# Exploring a minibinder interface with UVR8

The target is the ultraviolet-B receptor UVR8 from flowering plants.

Target sequence: MLHSACIDEKGTVFMFGQKTEKVVLGRSNDAPRPSAVEEIQFSEEVACGGYHTCAVTDRGDLYSWGSNENGCLGLGGTGMVRFPEVVRSSLFKLPVSKVSCGWKHTAAISGEDIYTWGWGGANGTFFEEGHSSGGQLGHGNDVDYCEPMMVELGKNASAVHVSCGFNHTGAILEYAEN

Starting binder sequence: SRRFMIMVYGLFGSSLEFNFLFEEDEKGNGKLTMEMKVIKPNGKPPIVTEEVIRSIMELIRRDLKYIEERR

Every structure and verdict here is a computed prediction, with no lab measurement behind it.

## Round 1

Should the binder's Phe4→Gly/Ile47→Phe variant bind worse than the starting design?

Prediction: Yes, it should bind worse.

On the binder's first strand, Phe4 rests against target Glu174, while Gly4 instead makes a backbone hydrogen bond to target Leu173. Binder loop residue 47 trades target Phe127 and Ser132 for Phe126. The pose shifts and binder Met5 loses its hold on Leu173, though neither replacement can be blamed alone.

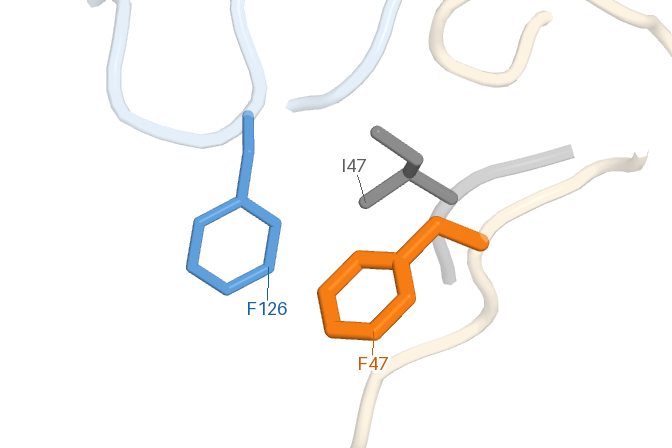
Ile47→Phe near target Phe126, with the old binder laid onto the new pose (old side chain gray, new orange, target blue). These views use one predicted model apiece and draw its polar contacts as dashes; the discussion ignores those that don't recur across predictions.

## Round 2

Would Tyr9→Asn hurt the binder's grip?

Prediction: Yes, it should weaken binding severely.

Tyr9, on the same strand, pairs its backbone with target Thr169 and also touches target Gln136, Gly138 and Val151. With Asn, the binder cannot be placed reliably, leaving no new contacts to interpret.

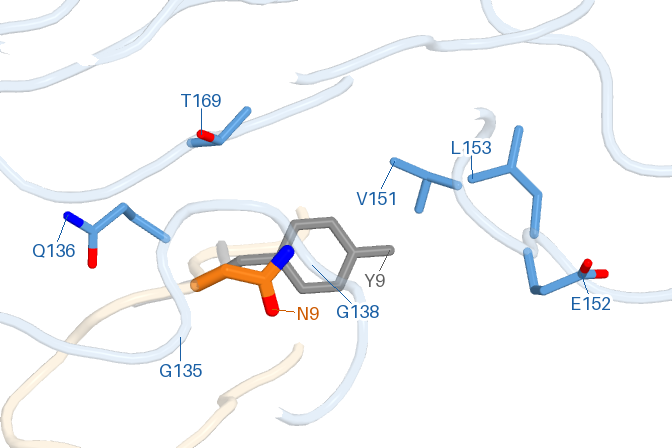
Tyr9→Asn among target Gln136, Gly138, Val151 and Thr169.

## Round 3

Is Phe12→Asn a help, a hindrance or neither?

Prediction: A big help, making this the best design so far.

Either side chain at this binder loop position only grazes target Ser132, Ser133 and Gly134, so the contacts don't explain the gain. A small polar residue may suit the loop better than a hydrophobic one.

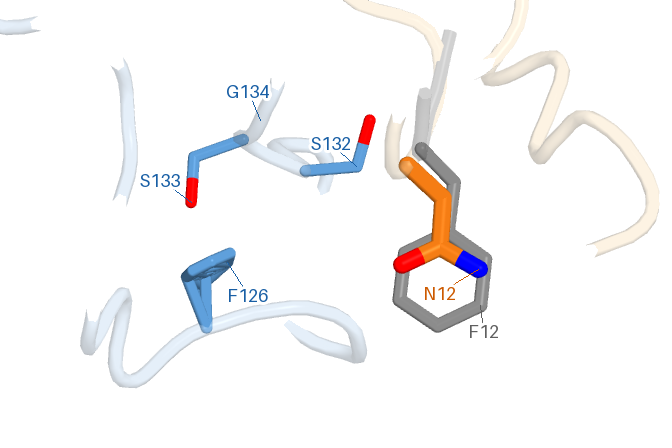
Phe12→Asn beside target Phe126, Ser132, Ser133 and Gly134.

## Round 4

Is the binder worse after Asn12→Leu/Gly13→Thr?

Prediction: Yes, it is expected to bind worse, so Asn12 and Gly13 stay.

Leu12 reaches target Phe126, and Thr13 leans on target Gly134 while keeping glycine's backbone hydrogen bond to it. The setback despite added contact fits a polar preference at position 12, although Thr13 could also be responsible.

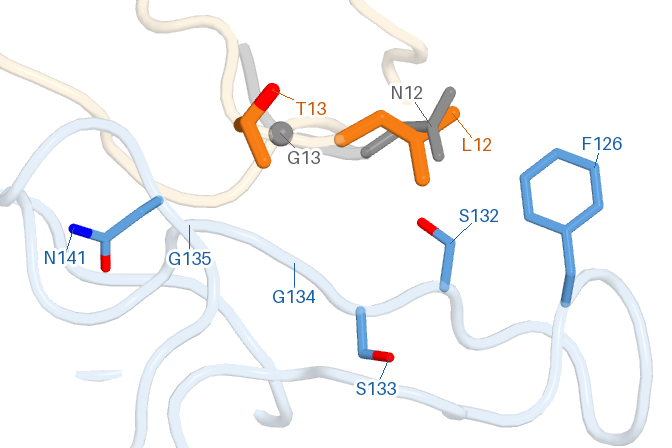
Asn12→Leu/Gly13→Thr near target Phe126 and Gly134.

## Round 5

Phe4→Ile: good idea or bad idea?

Prediction: Neither, really. Modelled binding holds steady, and Phe4 stays.

In the best design so far, Phe4 only brushes target Leu173. Ile4 settles against target Glu174, while binder Asp63 loses touch with target Ile172. Another bulky hydrophobic residue seems able to stand in for the ring.

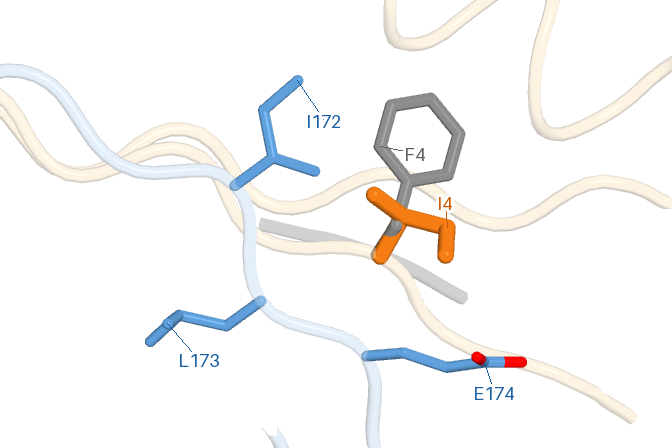
Phe4→Ile beside target Ile172, Leu173 and Glu174.

## Round 6

Should Val52→Asn bind worse than the best design so far?

Prediction: Yes, it should, so Val52 remains.

On the binder's helix, Val52 sits against target His168, and Asn swaps that contact for a hydrogen bond. Polar groups give up bonds to water on entering an interface, and this new bond may not repay the cost.

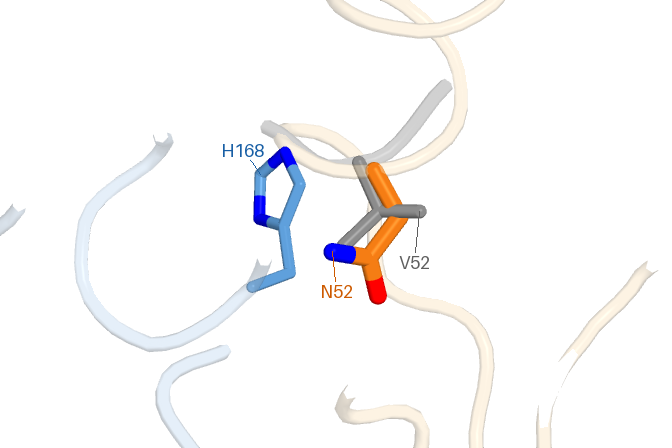
Val52→Asn next to target His168.

## Round 7

Would Tyr9→Asp loosen the binder's hold?

Prediction: No, it should tighten it, and Asp9 is carried forward.

Asp9 keeps the backbone bond to target Thr169 and the contact with target Gly138, but gives up tyrosine's packing against Gln136 and Thr169. Binder Met7 gains side-chain contact with target Ala171. Since similarly sized Asn fares so poorly, charge may matter, but no salt bridge appears here, and the Asn variant still carries Phe12.

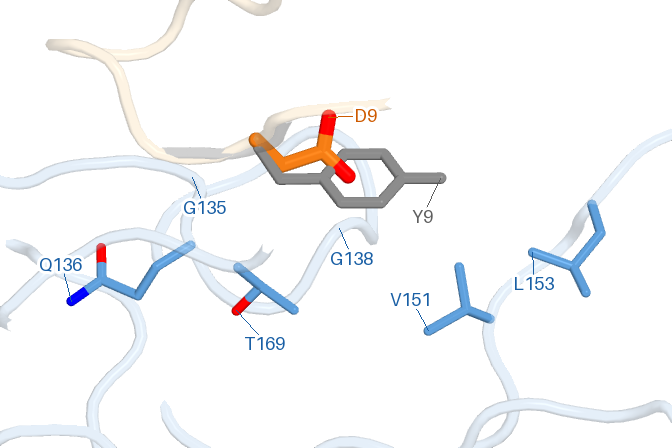
Tyr9→Asp among target Gln136, Gly138 and Thr169.

## Round 8

Does Arg70→Asn help, hinder or do neither?

Prediction: It hinders greatly and is set aside.

Near the end of the binder's helix, Arg70 lies against target Glu174 and forms a salt bridge with it. The Asn variant has no dependable pose, perhaps because it lacks arginine's reach and charge, or because Asn is less suited to helices.

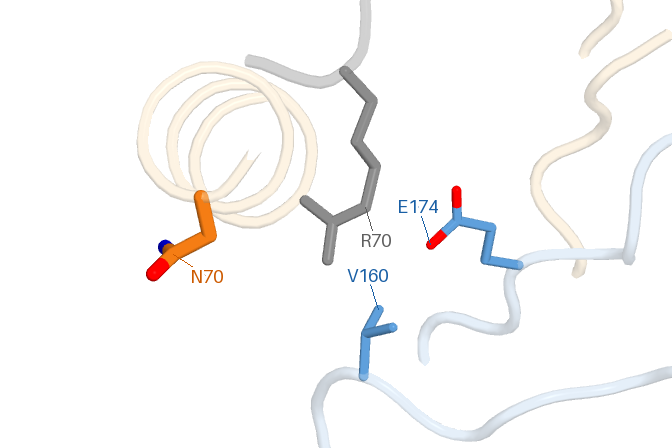
Arg70→Asn laid onto the earlier design's pose, near target Val160 and Glu174.

## Round 9

Does Ser1→Gly/Asp9→Tyr make a worse binder?

Prediction: Yes, computed binding is weaker, so neither is kept.

The binder's first residue hardly meets target Glu177 either way. Tyr9 recovers its packing against target Gln136 and Thr169, while binder Met7 loses its packing against target Ala171. This mirrors round 7, suggesting that position 9 drives the loss.

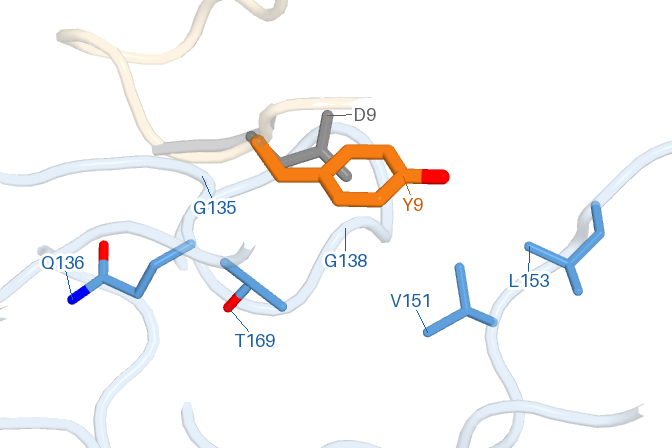
Asp9→Tyr among target Gln136, Gly138 and Thr169.

## Round 10

Is Phe4→Asn a good or bad idea?

Prediction: A bad idea. Expected binding drops sharply, and Phe4 stays.

Phe4 rests against target Glu174, whereas Asn4 only skims that strand. Binder Met7 also loses packing against target Ala171 and Leu173, and a new salt bridge from binder Arg3 to target Glu177 does not compensate. Together with the Ile and Gly variants, this suggests that position 4 needs hydrophobic bulk.

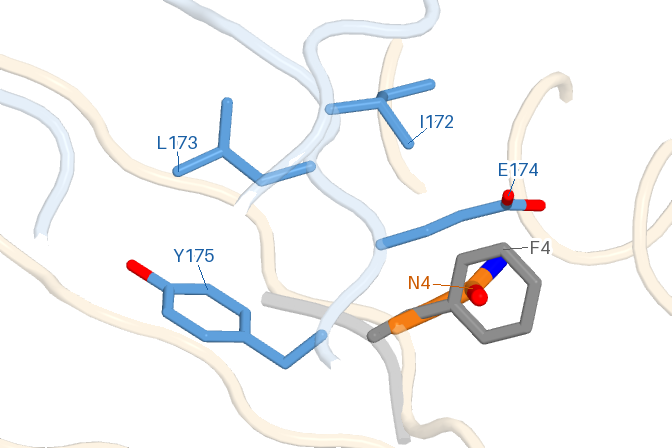
Phe4→Asn along target Ile172 through Tyr175.

## Round 11

Should we expect weaker binding from Met5→Leu/Glu51→His?

Prediction: Yes, far weaker, so both are dropped.

Binder Met5 pairs with the backbone of target Leu173 and nestles against Leu173 and Tyr175. On the helix, Glu51 hydrogen-bonds to target His131 and the Phe166 backbone. The variant cannot be positioned with confidence, and either replacement could be the cause.

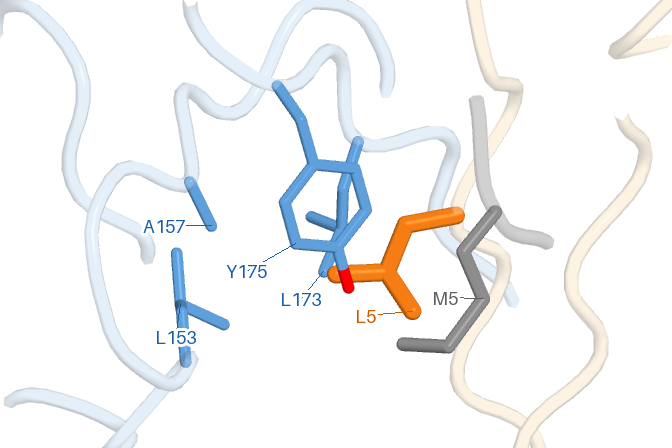
Met5→Leu laid onto the earlier design's pose, near target Leu173 and Tyr175.

## Round 12

Would Val8→Ala hurt the binder's grip?

Prediction: Yes, it should weaken it greatly, so Val8 stays.

Val8 meets target His168 from the binder's strand, and the Ala variant yields no trustworthy pose. Alanine offers less surface and favors strands less than valine does, and either difference could matter.

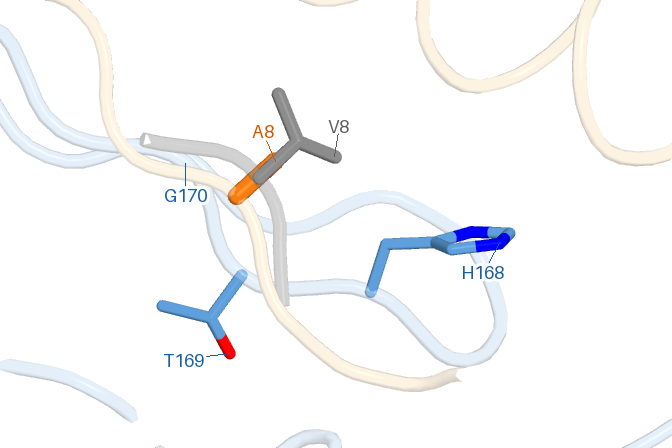
Val8→Ala beside target His168, Thr169 and Gly170.

## Round 13

What is the verdict on Met7→Val/Asp63→Leu: help, hindrance or neither?

Prediction: A help, and both join the best design so far.

Val7 keeps the backbone bond and packing with target Ala171 but gives up methionine's contact with target Leu173. Leu63, like Asp, touches target Ile172. Valine suits strands and leucine suits a hydrophobic neighbor, so either may contribute. Binder Arg70 loses its salt bridge to target Glu174, suggesting that this bridge is not essential.

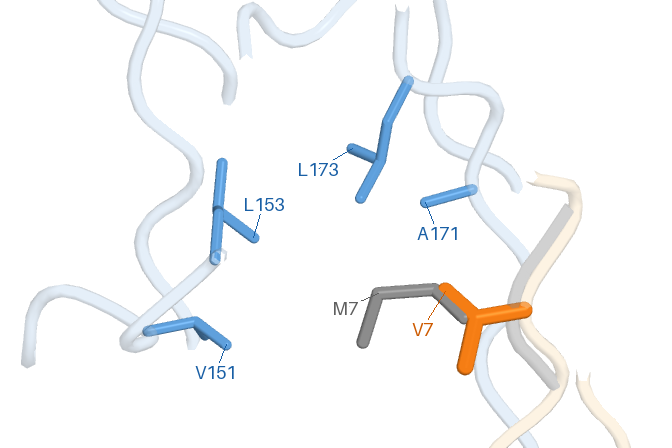
Met7→Val near target Ala171 and Leu173.

## Round 14

Is the binder worse after Arg62→Glu?

Prediction: No, it should bind about the same, and Arg62 stays.

From the helix, Arg62 hydrogen-bonds to target His161 and lies against it and target Ile172. Glu retains only the packing with His161, so neither the bond nor the positive charge seems critical.

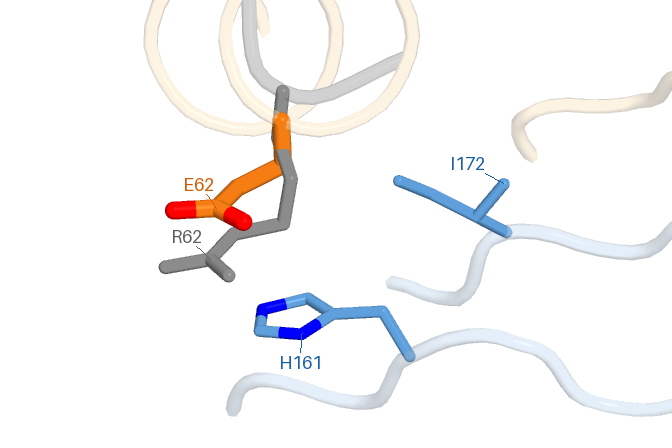
Arg62→Glu beside target His161 and Ile172.

## Round 15

Leu59→Ile/Leu63→Ser: good idea or bad idea?

Prediction: A bad idea. Modelled binding falls steeply, so both leucines remain.

Ile59 preserves the contacts with target Gly170 and Ile172, but Ser63 scarcely reaches Ile172. Packing also disappears between binder Met5 and target Leu173, and between binder Glu51 and target His168. Less cover for Ile172 or a less stable helix could explain this, though the replacements are not tested separately.

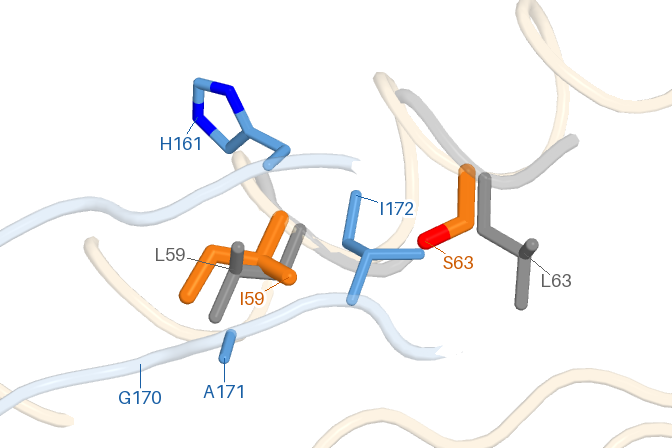
Leu59→Ile/Leu63→Ser near target Gly170 and Ile172.

## Round 16

Should Ile6→Val/Gly13→Tyr bind worse than the best design so far?

Prediction: No, about the same, and neither is adopted.

Binder residue 6 stays at the fringe of target Ala171 and Ile172. Tyr13 keeps the backbone bond to target Gly134, presses against it and target Asp142, and hydrogen-bonds to Asp142. Meanwhile, binder Asp9 loses contact with target Gly138, so gains and losses may cancel.

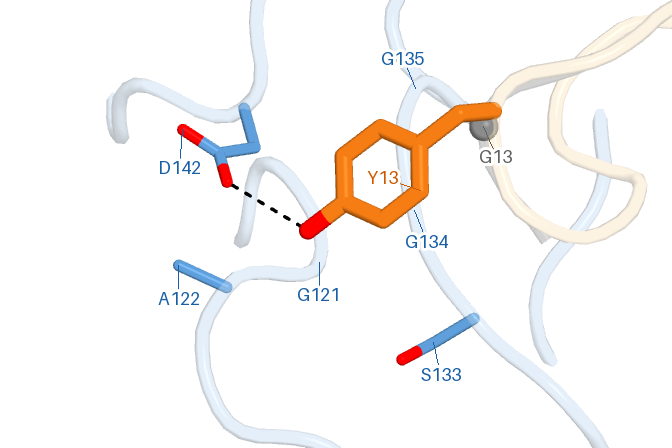
Gly13→Tyr near target Gly134 and Asp142.

## Round 17

Would Asn12→Thr/Val52→Gln weaken the binder's hold?

Prediction: No, binding should hold steady, and neither is carried forward.

Thr12, small and polar like Asn, only brushes the target loop around Ser133. Gln52 maintains valine's packing against target His168, which Asn52 loses in round 6. That packing may matter more than polarity.

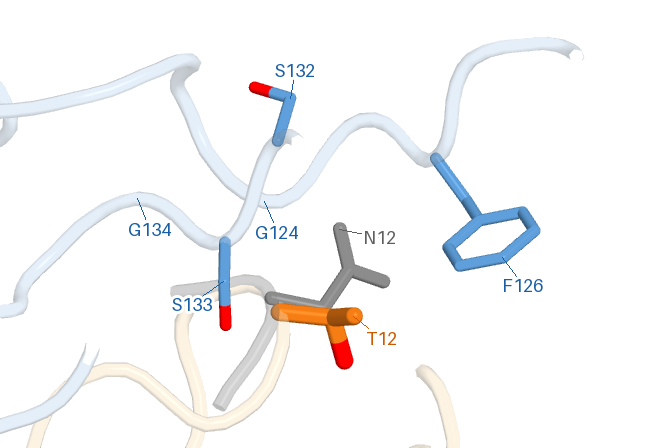
Asn12→Thr beside target Phe126, Ser132, Ser133 and Gly134.

## What UVR8 wants from a binder

The best design overall comes from round 13. It carries Met7→Val/Tyr9→Asp/Phe12→Asn/Asp63→Leu and is predicted to bind far better than the start, with a confidently modelled interface.

Final binder sequence: SRRFMIVVDGLNGSSLEFNFLFEEDEKGNGKLTMEMKVIKPNGKPPIVTEEVIRSIMELIRRLLKYIEERR

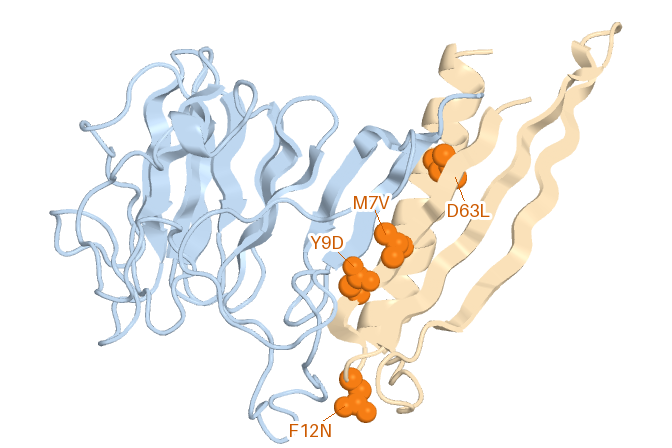
The final complex, with the target pale blue, the binder pale orange and side chains that differ from the start as orange spheres.

The predictions favor a binder strand whose Arg3, Met5, Val7 and Asp9 pair through the backbone with target Tyr175, Leu173, Ala171 and Thr169. Along that strand, they prefer Phe or Ile at position 4, Val at 8 and Asp at 9. In the following loop, they favor a small polar residue at 12, while residue 13 bonds to the backbone of target Gly134.

On the binder's helix, the favored arrangement gathers Glu51, Val52 and Ser55 around target His168 and covers target Ile172 with Leu59 and Leu63. Position 62 tolerates either charge, and Arg70 is worth keeping.

The predictions argue against Asn at binder positions 4, 9, 52 and 70, Ala at 8 and Phe at 12. They also strongly disfavor Met5→Leu/Glu51→His and Leu59→Ile/Leu63→Ser as pairs, and they give little reason to trade snug packing for an extra hydrogen bond or salt bridge.